Researcher: The target is a Peptidase A2 domain-containing protein from the Patescibacteria group, with this sequence: MPVTFPFKKEKSAIFGVIQRPIAEVLFQHTEKDLWQPITMLVDTGADYTLLPKFLASVLGVKLVKEVRVIVTKGVGGQSRVFLLKKAVRVKIGDFTRQIPVGFLDNNFIPPLLGRQAFLETFKVTFDRFTVTFE

The starting binder is a nanobody, numbered sequentially along its chain: QVQLQESGGGLVQPGGSLRLSCAASGFTSKIGLMSWVRQAPGEGREWVSDILVIDGYTYYADSVKGRFTIARDNVKNTLYLLMDSLKSDDTAVYYCARMDPDYGFFTMTEYWGQGTQVTVSS

A model of the two together, with the target as the first chain:
Amino acid sequence: MPVTFPFKKEKSAIFGVIQRPIAEVLFQHTEKDLWQPITMLVDTGADYTLLPKFLASVLGVKLVKEVRVIVTKGVGGQSRVFLLKKAVRVKIGDFTRQIPVGFLDNNFIPPLLGRQAFLETFKVTFDRFTVTFE
Amino acid sequence: QVQLQESGGGLVQPGGSLRLSCAASGFTSKIGLMSWVRQAPGEGREWVSDILVIDGYTYYADSVKGRFTIARDNVKNTLYLLMDSLKSDDTAVYYCARMDPDYGFFTMTEYWGQGTQVTVSS
Repeated sequence: MPVTFPFKKEKSAIFGVIQRPIAEVLFQHTEKDLWQPITMLVDTGADYTLLPKFLASVLGVKLVKEVRVIVTKGVGGQSRVFLLKKAVRVKIGDFTRQIPVGFLDNNFIPPLLGRQAFLETFKVTFDRFTVTFE
Repeated sequence: QVQLQESGGGLVQPGGSLRLSCAASGFTSKIGLMSWVRQAPGEGREWVSDILVIDGYTYYADSVKGRFTIARDNVKNTLYLLMDSLKSDDTAVYYCARMDPDYGFFTMTEYWGQGTQVTVSS
């Protein structure tokens, strides 16, 4: 069954009110018999799903043994992504997928829903201020 | 009702130690993080360390790893930063921060203390 989400309204210093495409995605916890709802920005520019670092503990992920660390360096300092070695099982509506997940060493981003093994496997329709997955 | 108050700053010689404290009250969320963030004169804020409220996992900036320890006393609702082997470039105002996610984890509400000055001088 197709699943539809309305966009989320947010304040913008430049545009007053903006509306961002979001989806509620259930993430399987690594240790508990539990599906964690996470509201995510639908981000066609993201190669893979990227979560703020604090969600690793919420999902039961250990950022030492279960991840591969990707380090980028620049004039403004270092950025790290903790890329999970195992795919994570997720649900959207009645659909289930196993997706790669990275945790960004920056807790100030929204969760980003990316293409690899997820967006690219759906017909994704943006219609005015809704997004539909089928 | 929500409050964060830092204390324990001061003047210290290089190689010395300090313990910063942050009294936290009014927070009800079990999912969030507490942080120490510092700001040197004329510079932007630099994240020093995080501790997750839910399970106590800690993270450190490379610049302080092995020298600083973040800890939380759940009974007293107090966050600590134990600073050892202090260097002159650790001189900064140190802020205690708490970040609580909303439902769904899409946005964070940030709470900041007023800061405590740490000065490391030779």

All structures and outcomes discussed here are computed predictions, untested by experiment.

Should I expect mutating the binder's leucine 33 to threonine to leave binding intact, or change it?

Modeller: The prediction is a change for the worse. Leu33, in CDR1, rests against the target's Phe54 and Asn107, and the mutant has no reliable bound pose. Threonine is shorter and more polar, so it probably covers the aromatic ring less well. The starting design remains the parent.

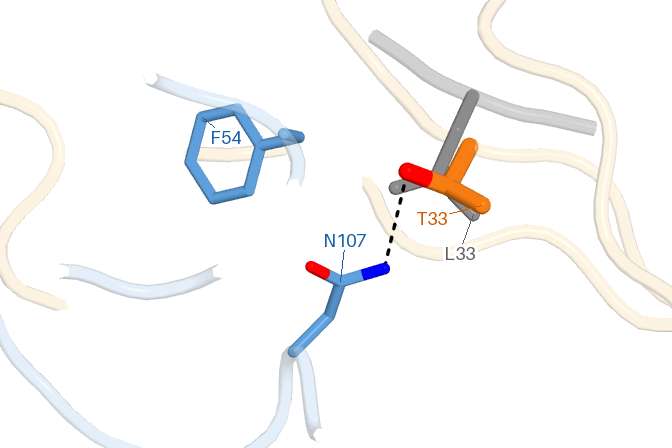
Leucine 33 to threonine, with the old side chain in gray, the new one in orange, and target residues Phe54 and Asn107 in blue. Throughout, dashed lines are the polar contacts of just the one model drawn; the discussion ignores those that don't recur across predictions.

Researcher: What happens to binding when proline 101 goes to arginine?

Modeller: It likely goes down, so proline stays. Pro101, in CDR3, also lies against the target's Phe54, and with arginine the binder's placement becomes uncertain. A long, charged side chain may be a poor substitute for a compact ring that both stiffens the loop and offers nonpolar surface.

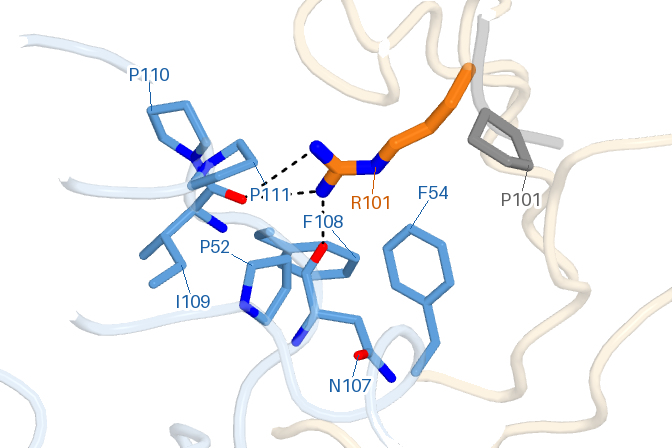
Proline 101 to arginine, with target residues including Phe54, Asn107 and Phe108.

Researcher: True or false: the aspartate 50 to arginine mutant binds less tightly than the parent.

Modeller: True, it is predicted to bind far less tightly and is dropped. Asp50, in CDR2, forms a salt bridge with the target's Lys53. Arginine would turn that attraction into repulsion and add bulk, which may be why no convincing complex emerges.

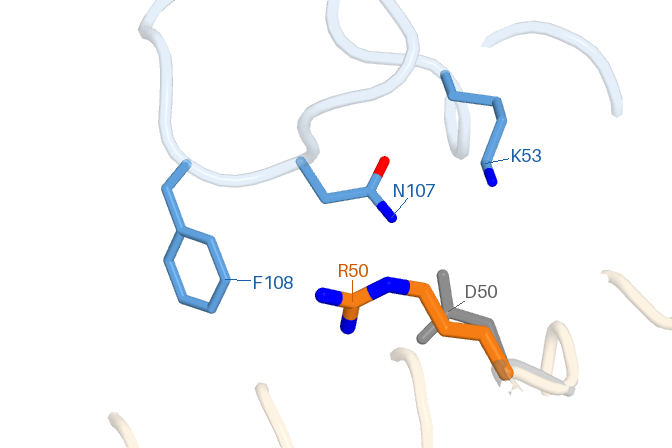
Aspartate 50 to arginine, laid onto the parent's pose beside target residues Lys53, Asn107 and Phe108.

Researcher: State how mutating aspartate 50 to threonine alters the interaction.

Modeller: The modelled interaction is diminished, though less than with arginine. Threonine cannot form the salt bridge to the target's Lys53, and the pose is again uncertain. Together, the two mutants suggest that removing the negative charge is costly and reversing it costlier still. Asp50 stays.

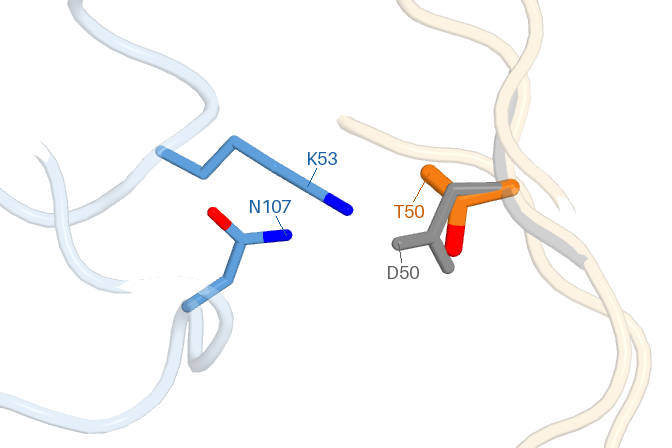
Aspartate 50 to threonine, laid onto the parent's pose beside target residues Lys53 and Asn107.

Researcher: Is glycine 104 to tyrosine likely to hurt the interaction?

Modeller: Yes, it likely hurts, and glycine is retained. Gly104, in CDR3, makes a backbone-to-backbone hydrogen bond with Thr39 in a target strand. The mutant cannot be placed with confidence, perhaps because main chains this close leave little room for a ring.

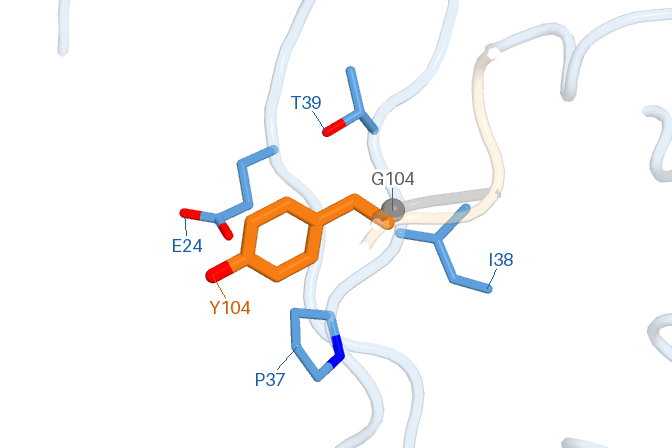
Glycine 104 to tyrosine, with target residues Glu24, Pro37, Ile38 and Thr39.

Researcher: Should I expect isoleucine 31 to tyrosine to leave binding intact, or change it?

Modeller: Expect a change for the better, making this mutant the new parent. Ile31, in CDR1, only grazes the target's Val58, and Tyr31 has no consistent target contact in this mutant. The contacts therefore don't explain the gain.

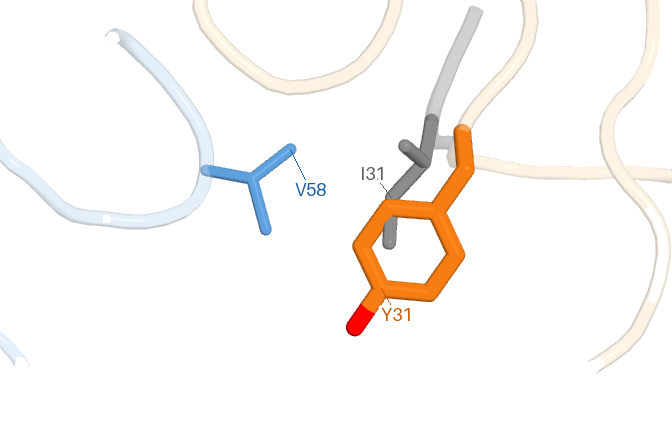
Isoleucine 31 to tyrosine, with target residue Val58.

Researcher: What happens to binding in the phenylalanine 105 to glutamate mutant?

Modeller: It likely falls sharply, so the parent stands. Phe105, in CDR3, nestles against Phe54, Leu55 and Val58, the hydrophobic face of a target helix. Glutamate gives no dependable pose. Burying a carboxylate there would presumably strip away its water without supplying a partner for the charge.

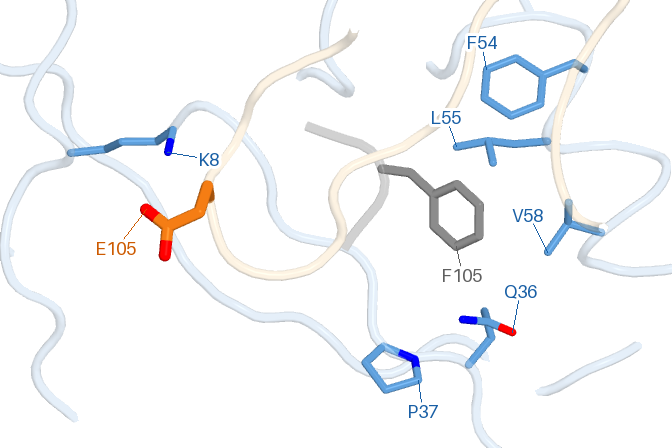
Phenylalanine 105 to glutamate, laid onto the parent's pose, with target residues including Phe54, Leu55 and Val58.

Researcher: True or false: the methionine 99 to arginine mutant binds less tightly than the parent.

Modeller: False; it is predicted to bind far more tightly. Met99, in CDR3, leans on the target's Phe108. Arg99 keeps that contact and adds a hydrogen bond to the backbone of the target's Asn107. Arginine seems to suit this loop because it combines a long packing surface with a tip that donates hydrogen bonds.

Elsewhere, the binder's Trp47, Tyr59 and Tyr103 pick up packing against the target's Phe108, Phe54 and Pro37, respectively. Arg99 joins Tyr31 in the parent.

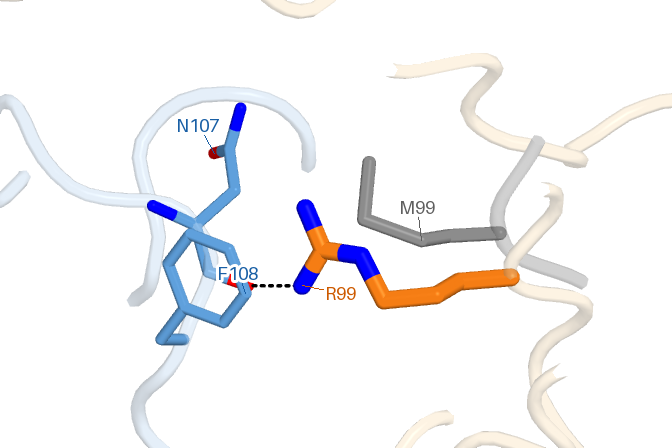
Methionine 99 to arginine, with target residues Asn107 and Phe108.

Researcher: State how glycine 104 to tryptophan alters the interaction.

Modeller: The computed interaction is greatly diminished, and the mutation is discarded. The parent's Gly104 still bonds to the backbone of the target's Thr39, while the mutant has no trustworthy pose. As with tyrosine, a bulky ring may hold the loop away from the strand.

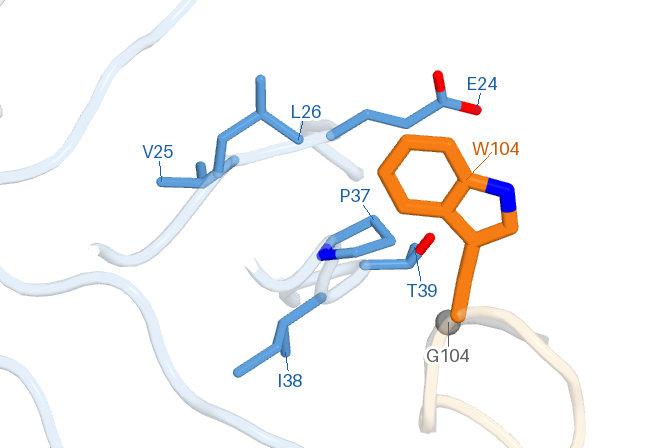
Glycine 104 to tryptophan, with target residues including Glu24, Leu26, Pro37 and Thr39.

Researcher: Is glycine 104 to alanine likely to hurt the interaction?

Modeller: Yes, it likely hurts badly, so glycine stays. Just one added methyl group, next to the backbone bond with the target's Thr39, leaves the complex poorly defined. Either space is very tight, or the loop needs a backbone shape that glycine adopts most easily.

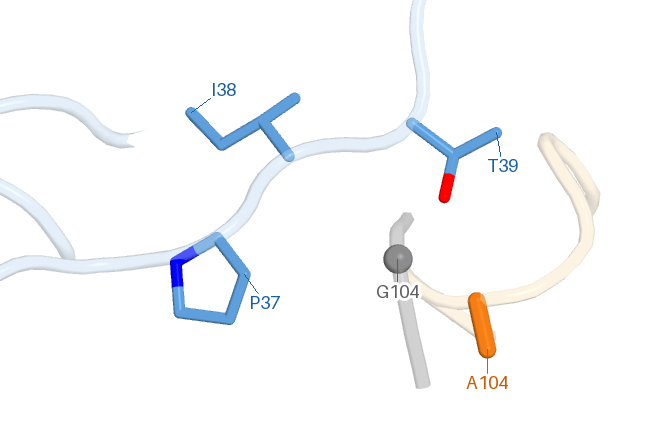
Glycine 104 to alanine, with target residues Pro37, Ile38 and Thr39.

Researcher: Should I expect tyrosine 57 to phenylalanine to leave binding intact, or change it?

Modeller: Expect it to leave binding about intact. The binder's Tyr57, in CDR2, only brushes the target's Lys53 and Ser57, and phenylalanine still brushes that serine. The hydroxyl appears to contribute little. With no clear gain, the parent keeps tyrosine.

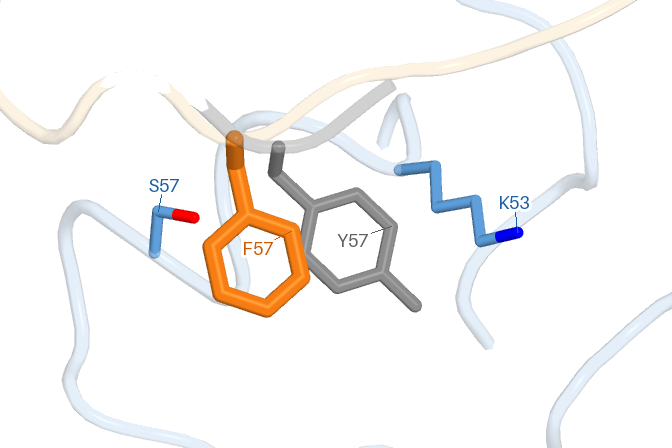
Tyrosine 57 to phenylalanine, with target residues Lys53 and Ser57.

Researcher: What happens to binding when the binder's isoleucine 54 goes to leucine?

Modeller: It likely goes up by a large margin. Ile54, in CDR2, has no lasting contact with the target, whereas Leu54 settles against Ser57 and Val58 on the target helix. The two side chains are the same size, but leucine branches one carbon farther from the backbone, which may put its methyl groups where the helix can meet them. Leu54 is carried forward with Tyr31 and Arg99.

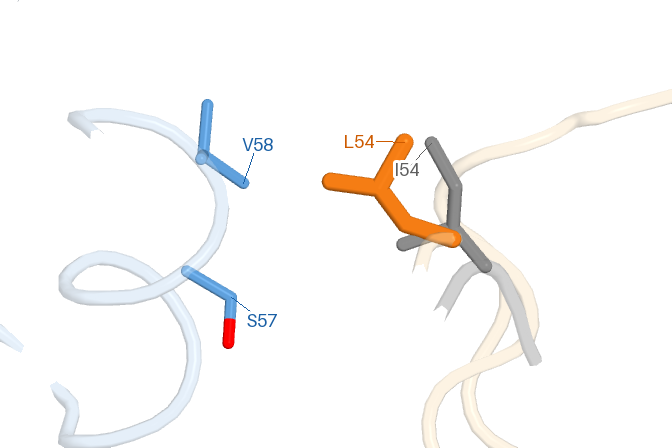
Isoleucine 54 to leucine, with target residues Ser57 and Val58.

Researcher: True or false: the serine 29 to phenylalanine mutant binds less tightly than the parent.

Modeller: True, predicted binding is much weaker, and serine stays. Ser29, in CDR1, makes no regular contact with the target, yet the mutant lacks a credible pose. The contacts offer no explanation, although a large hydrophobic group could disturb the loop's own shape.

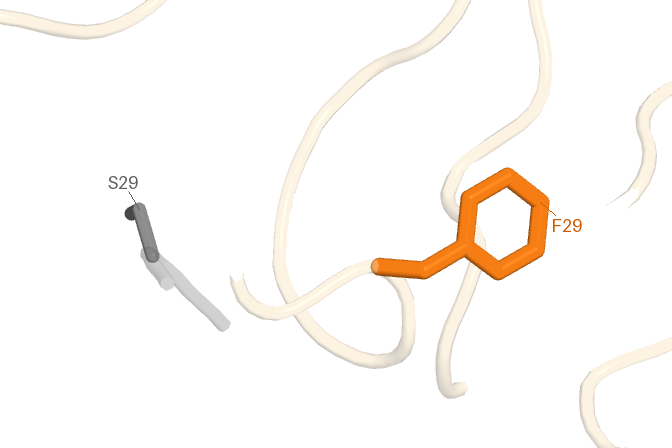
Serine 29 to phenylalanine, laid onto the parent's pose, with no target residue near enough to draw.

Researcher: State how arginine 99 to alanine alters the interaction.

Modeller: The predicted interaction is greatly diminished. Ala99 still touches the target's Phe108, but the hydrogen bond to the target's Asn107 backbone disappears, as does the packing of the binder's Trp47 on Phe108. Since methionine also touches that ring, arginine's advantage probably lies in its hydrogen bond and the nearby packing that accompanies it. Arg99 stays.

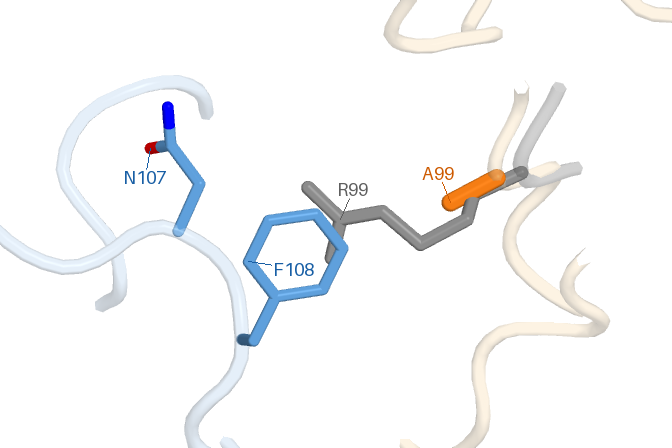
Arginine 99 to alanine, with target residues Asn107 and Phe108.

Researcher: Is glycine 104 to proline likely to hurt the interaction?

Modeller: Yes, it likely hurts a great deal, and the parent is unchanged. Pro104 keeps the backbone bond to the target's Thr39 and adds packing against Pro37 and Thr39. The binder's Tyr103 gains a hydrogen bond to the target's Gln36, and its Pro101 gains contact with the target's Phe54 while its Tyr59 loses contact with that ring.

These mostly added contacts don't account for the drop. Proline's restricted backbone may strain the loop at a cost that outweighs them.

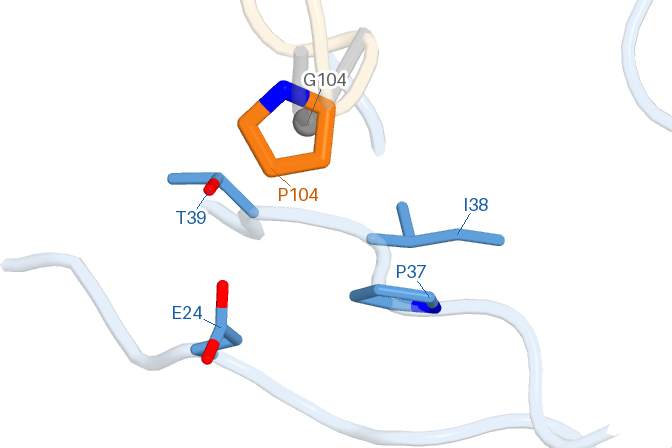
Glycine 104 to proline, with target residues Glu24, Pro37, Ile38 and Thr39.

Researcher: Should I expect tyrosine 57 to histidine to leave binding intact, or change it?

Modeller: Modelled binding stays about intact, and tyrosine is kept. Like phenylalanine, histidine skims the target's Ser57 without tyrosine's light touch on Lys53. The binder's Leu54 also loses its contact with Ser57, at no evident net cost. This peripheral position seems to accept several kinds of ring.

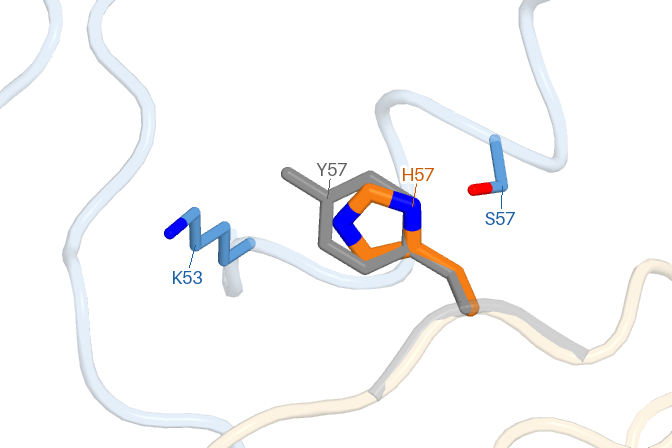
Tyrosine 57 to histidine, with target residues Lys53 and Ser57.

Researcher: What happens to binding in the glycine 104 to serine mutant?

Modeller: It likely drops steeply, so glycine remains. The backbone bond to the target's Thr39 survives, but the binder's Tyr103 no longer rests on the target's Pro37. Keeping that bond is apparently insufficient. Large, small, polar and cyclic replacements all fare worse, suggesting that the loop depends on glycine's minimal size or its backbone freedom.

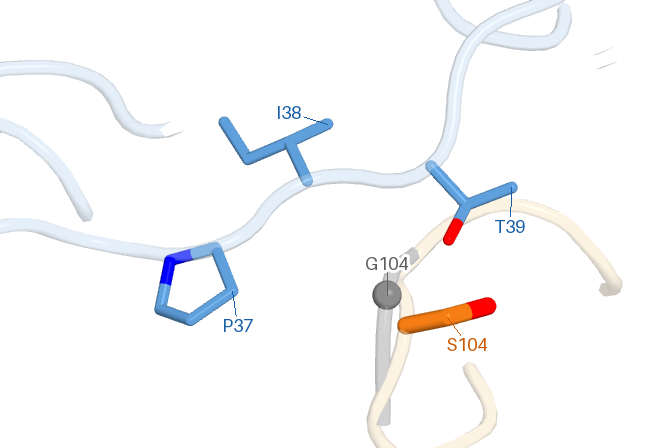
Glycine 104 to serine, with target residues Pro37, Ile38 and Thr39.

Researcher: True or false: the phenylalanine 106 to threonine mutant binds less tightly than the parent.

Modeller: True, it is expected to bind far less tightly and is set aside. Phe106, in CDR3, sits among the target's Lys8, Ile22, Thr39, Met40, Leu41 and Pro110. With threonine, the bound arrangement is uncertain. A small polar side chain probably leaves much of this largely nonpolar pocket empty.

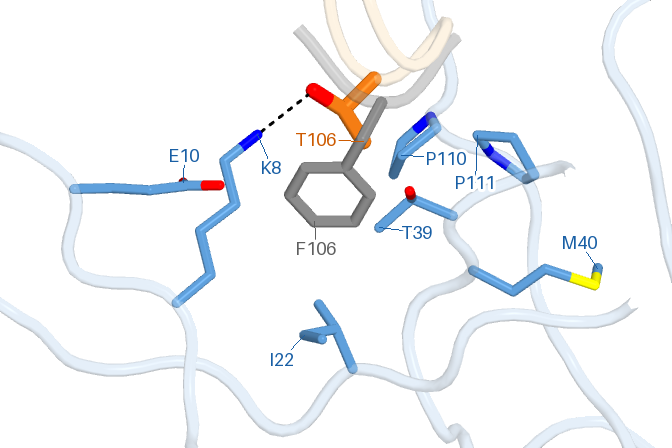
Phenylalanine 106 to threonine, with target residues including Lys8, Ile22, Thr39, Met40 and Pro110.

Researcher: Which design ranks highest overall?

Modeller: The one combining isoleucine 31 to tyrosine, isoleucine 54 to leucine and methionine 99 to arginine. It is predicted to bind far better than the starting design, and its sequence is: QVQLQESGGGLVQPGGSLRLSCAASGFTSKYGLMSWVRQAPGEGREWVSDILVLDGYTYYADSVKGRFTIARDNVKNTLYLLMDSLKSDDTAVYYCARRDPDYGFFTMTEYWGQGTQVTVSS

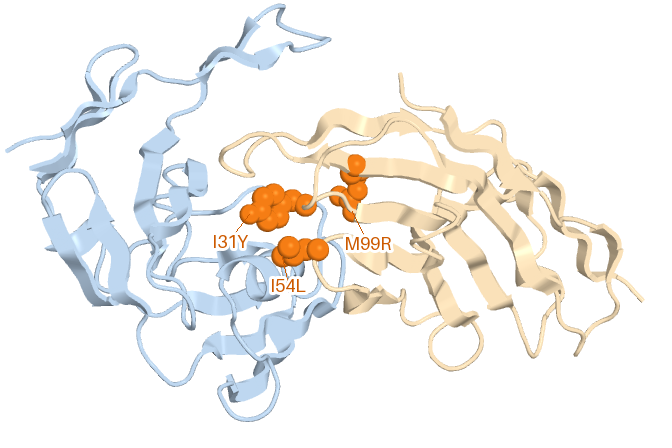
The whole final complex, with the target in pale blue, the binder in pale orange, and the binder's Tyr31, Leu54 and Arg99 side chains as orange spheres.

Researcher: What does this target want from a binder?

Modeller: The predictions favor hydrophobic cover for the target helix bearing Phe54, Leu55 and Val58. The binder's Leu33, Leu54 and Phe105 supply it, and at position 54 shape matters even between isomers. Tyr31 also reaches the target's Val58 in the final complex. The binder's Leu52, Tyr59 and Met108 touch the helix too, though no mutant probes them.

Along the target's strands, the predictions favor glycine at binder position 104, bonded to the Thr39 backbone, and a large hydrophobic ring at 106 to fill the neighboring pocket. At the target's Asn107 and Phe108, they favor arginine at 99, which both packs and donates a hydrogen bond. Aspartate is preferred at binder position 50, although its target partner shifts from Lys53 in the starting complex to Asn107 in the final one.

They argue against replacing the binder's Gly104, putting arginine at 50 or 101, or trading the hydrophobic side chains at 33, 105 and 106 for polar or charged ones. Binder position 57 tolerates other rings, but a lack of target contact is no guarantee of tolerance, since phenylalanine at 29 is predicted to be very costly.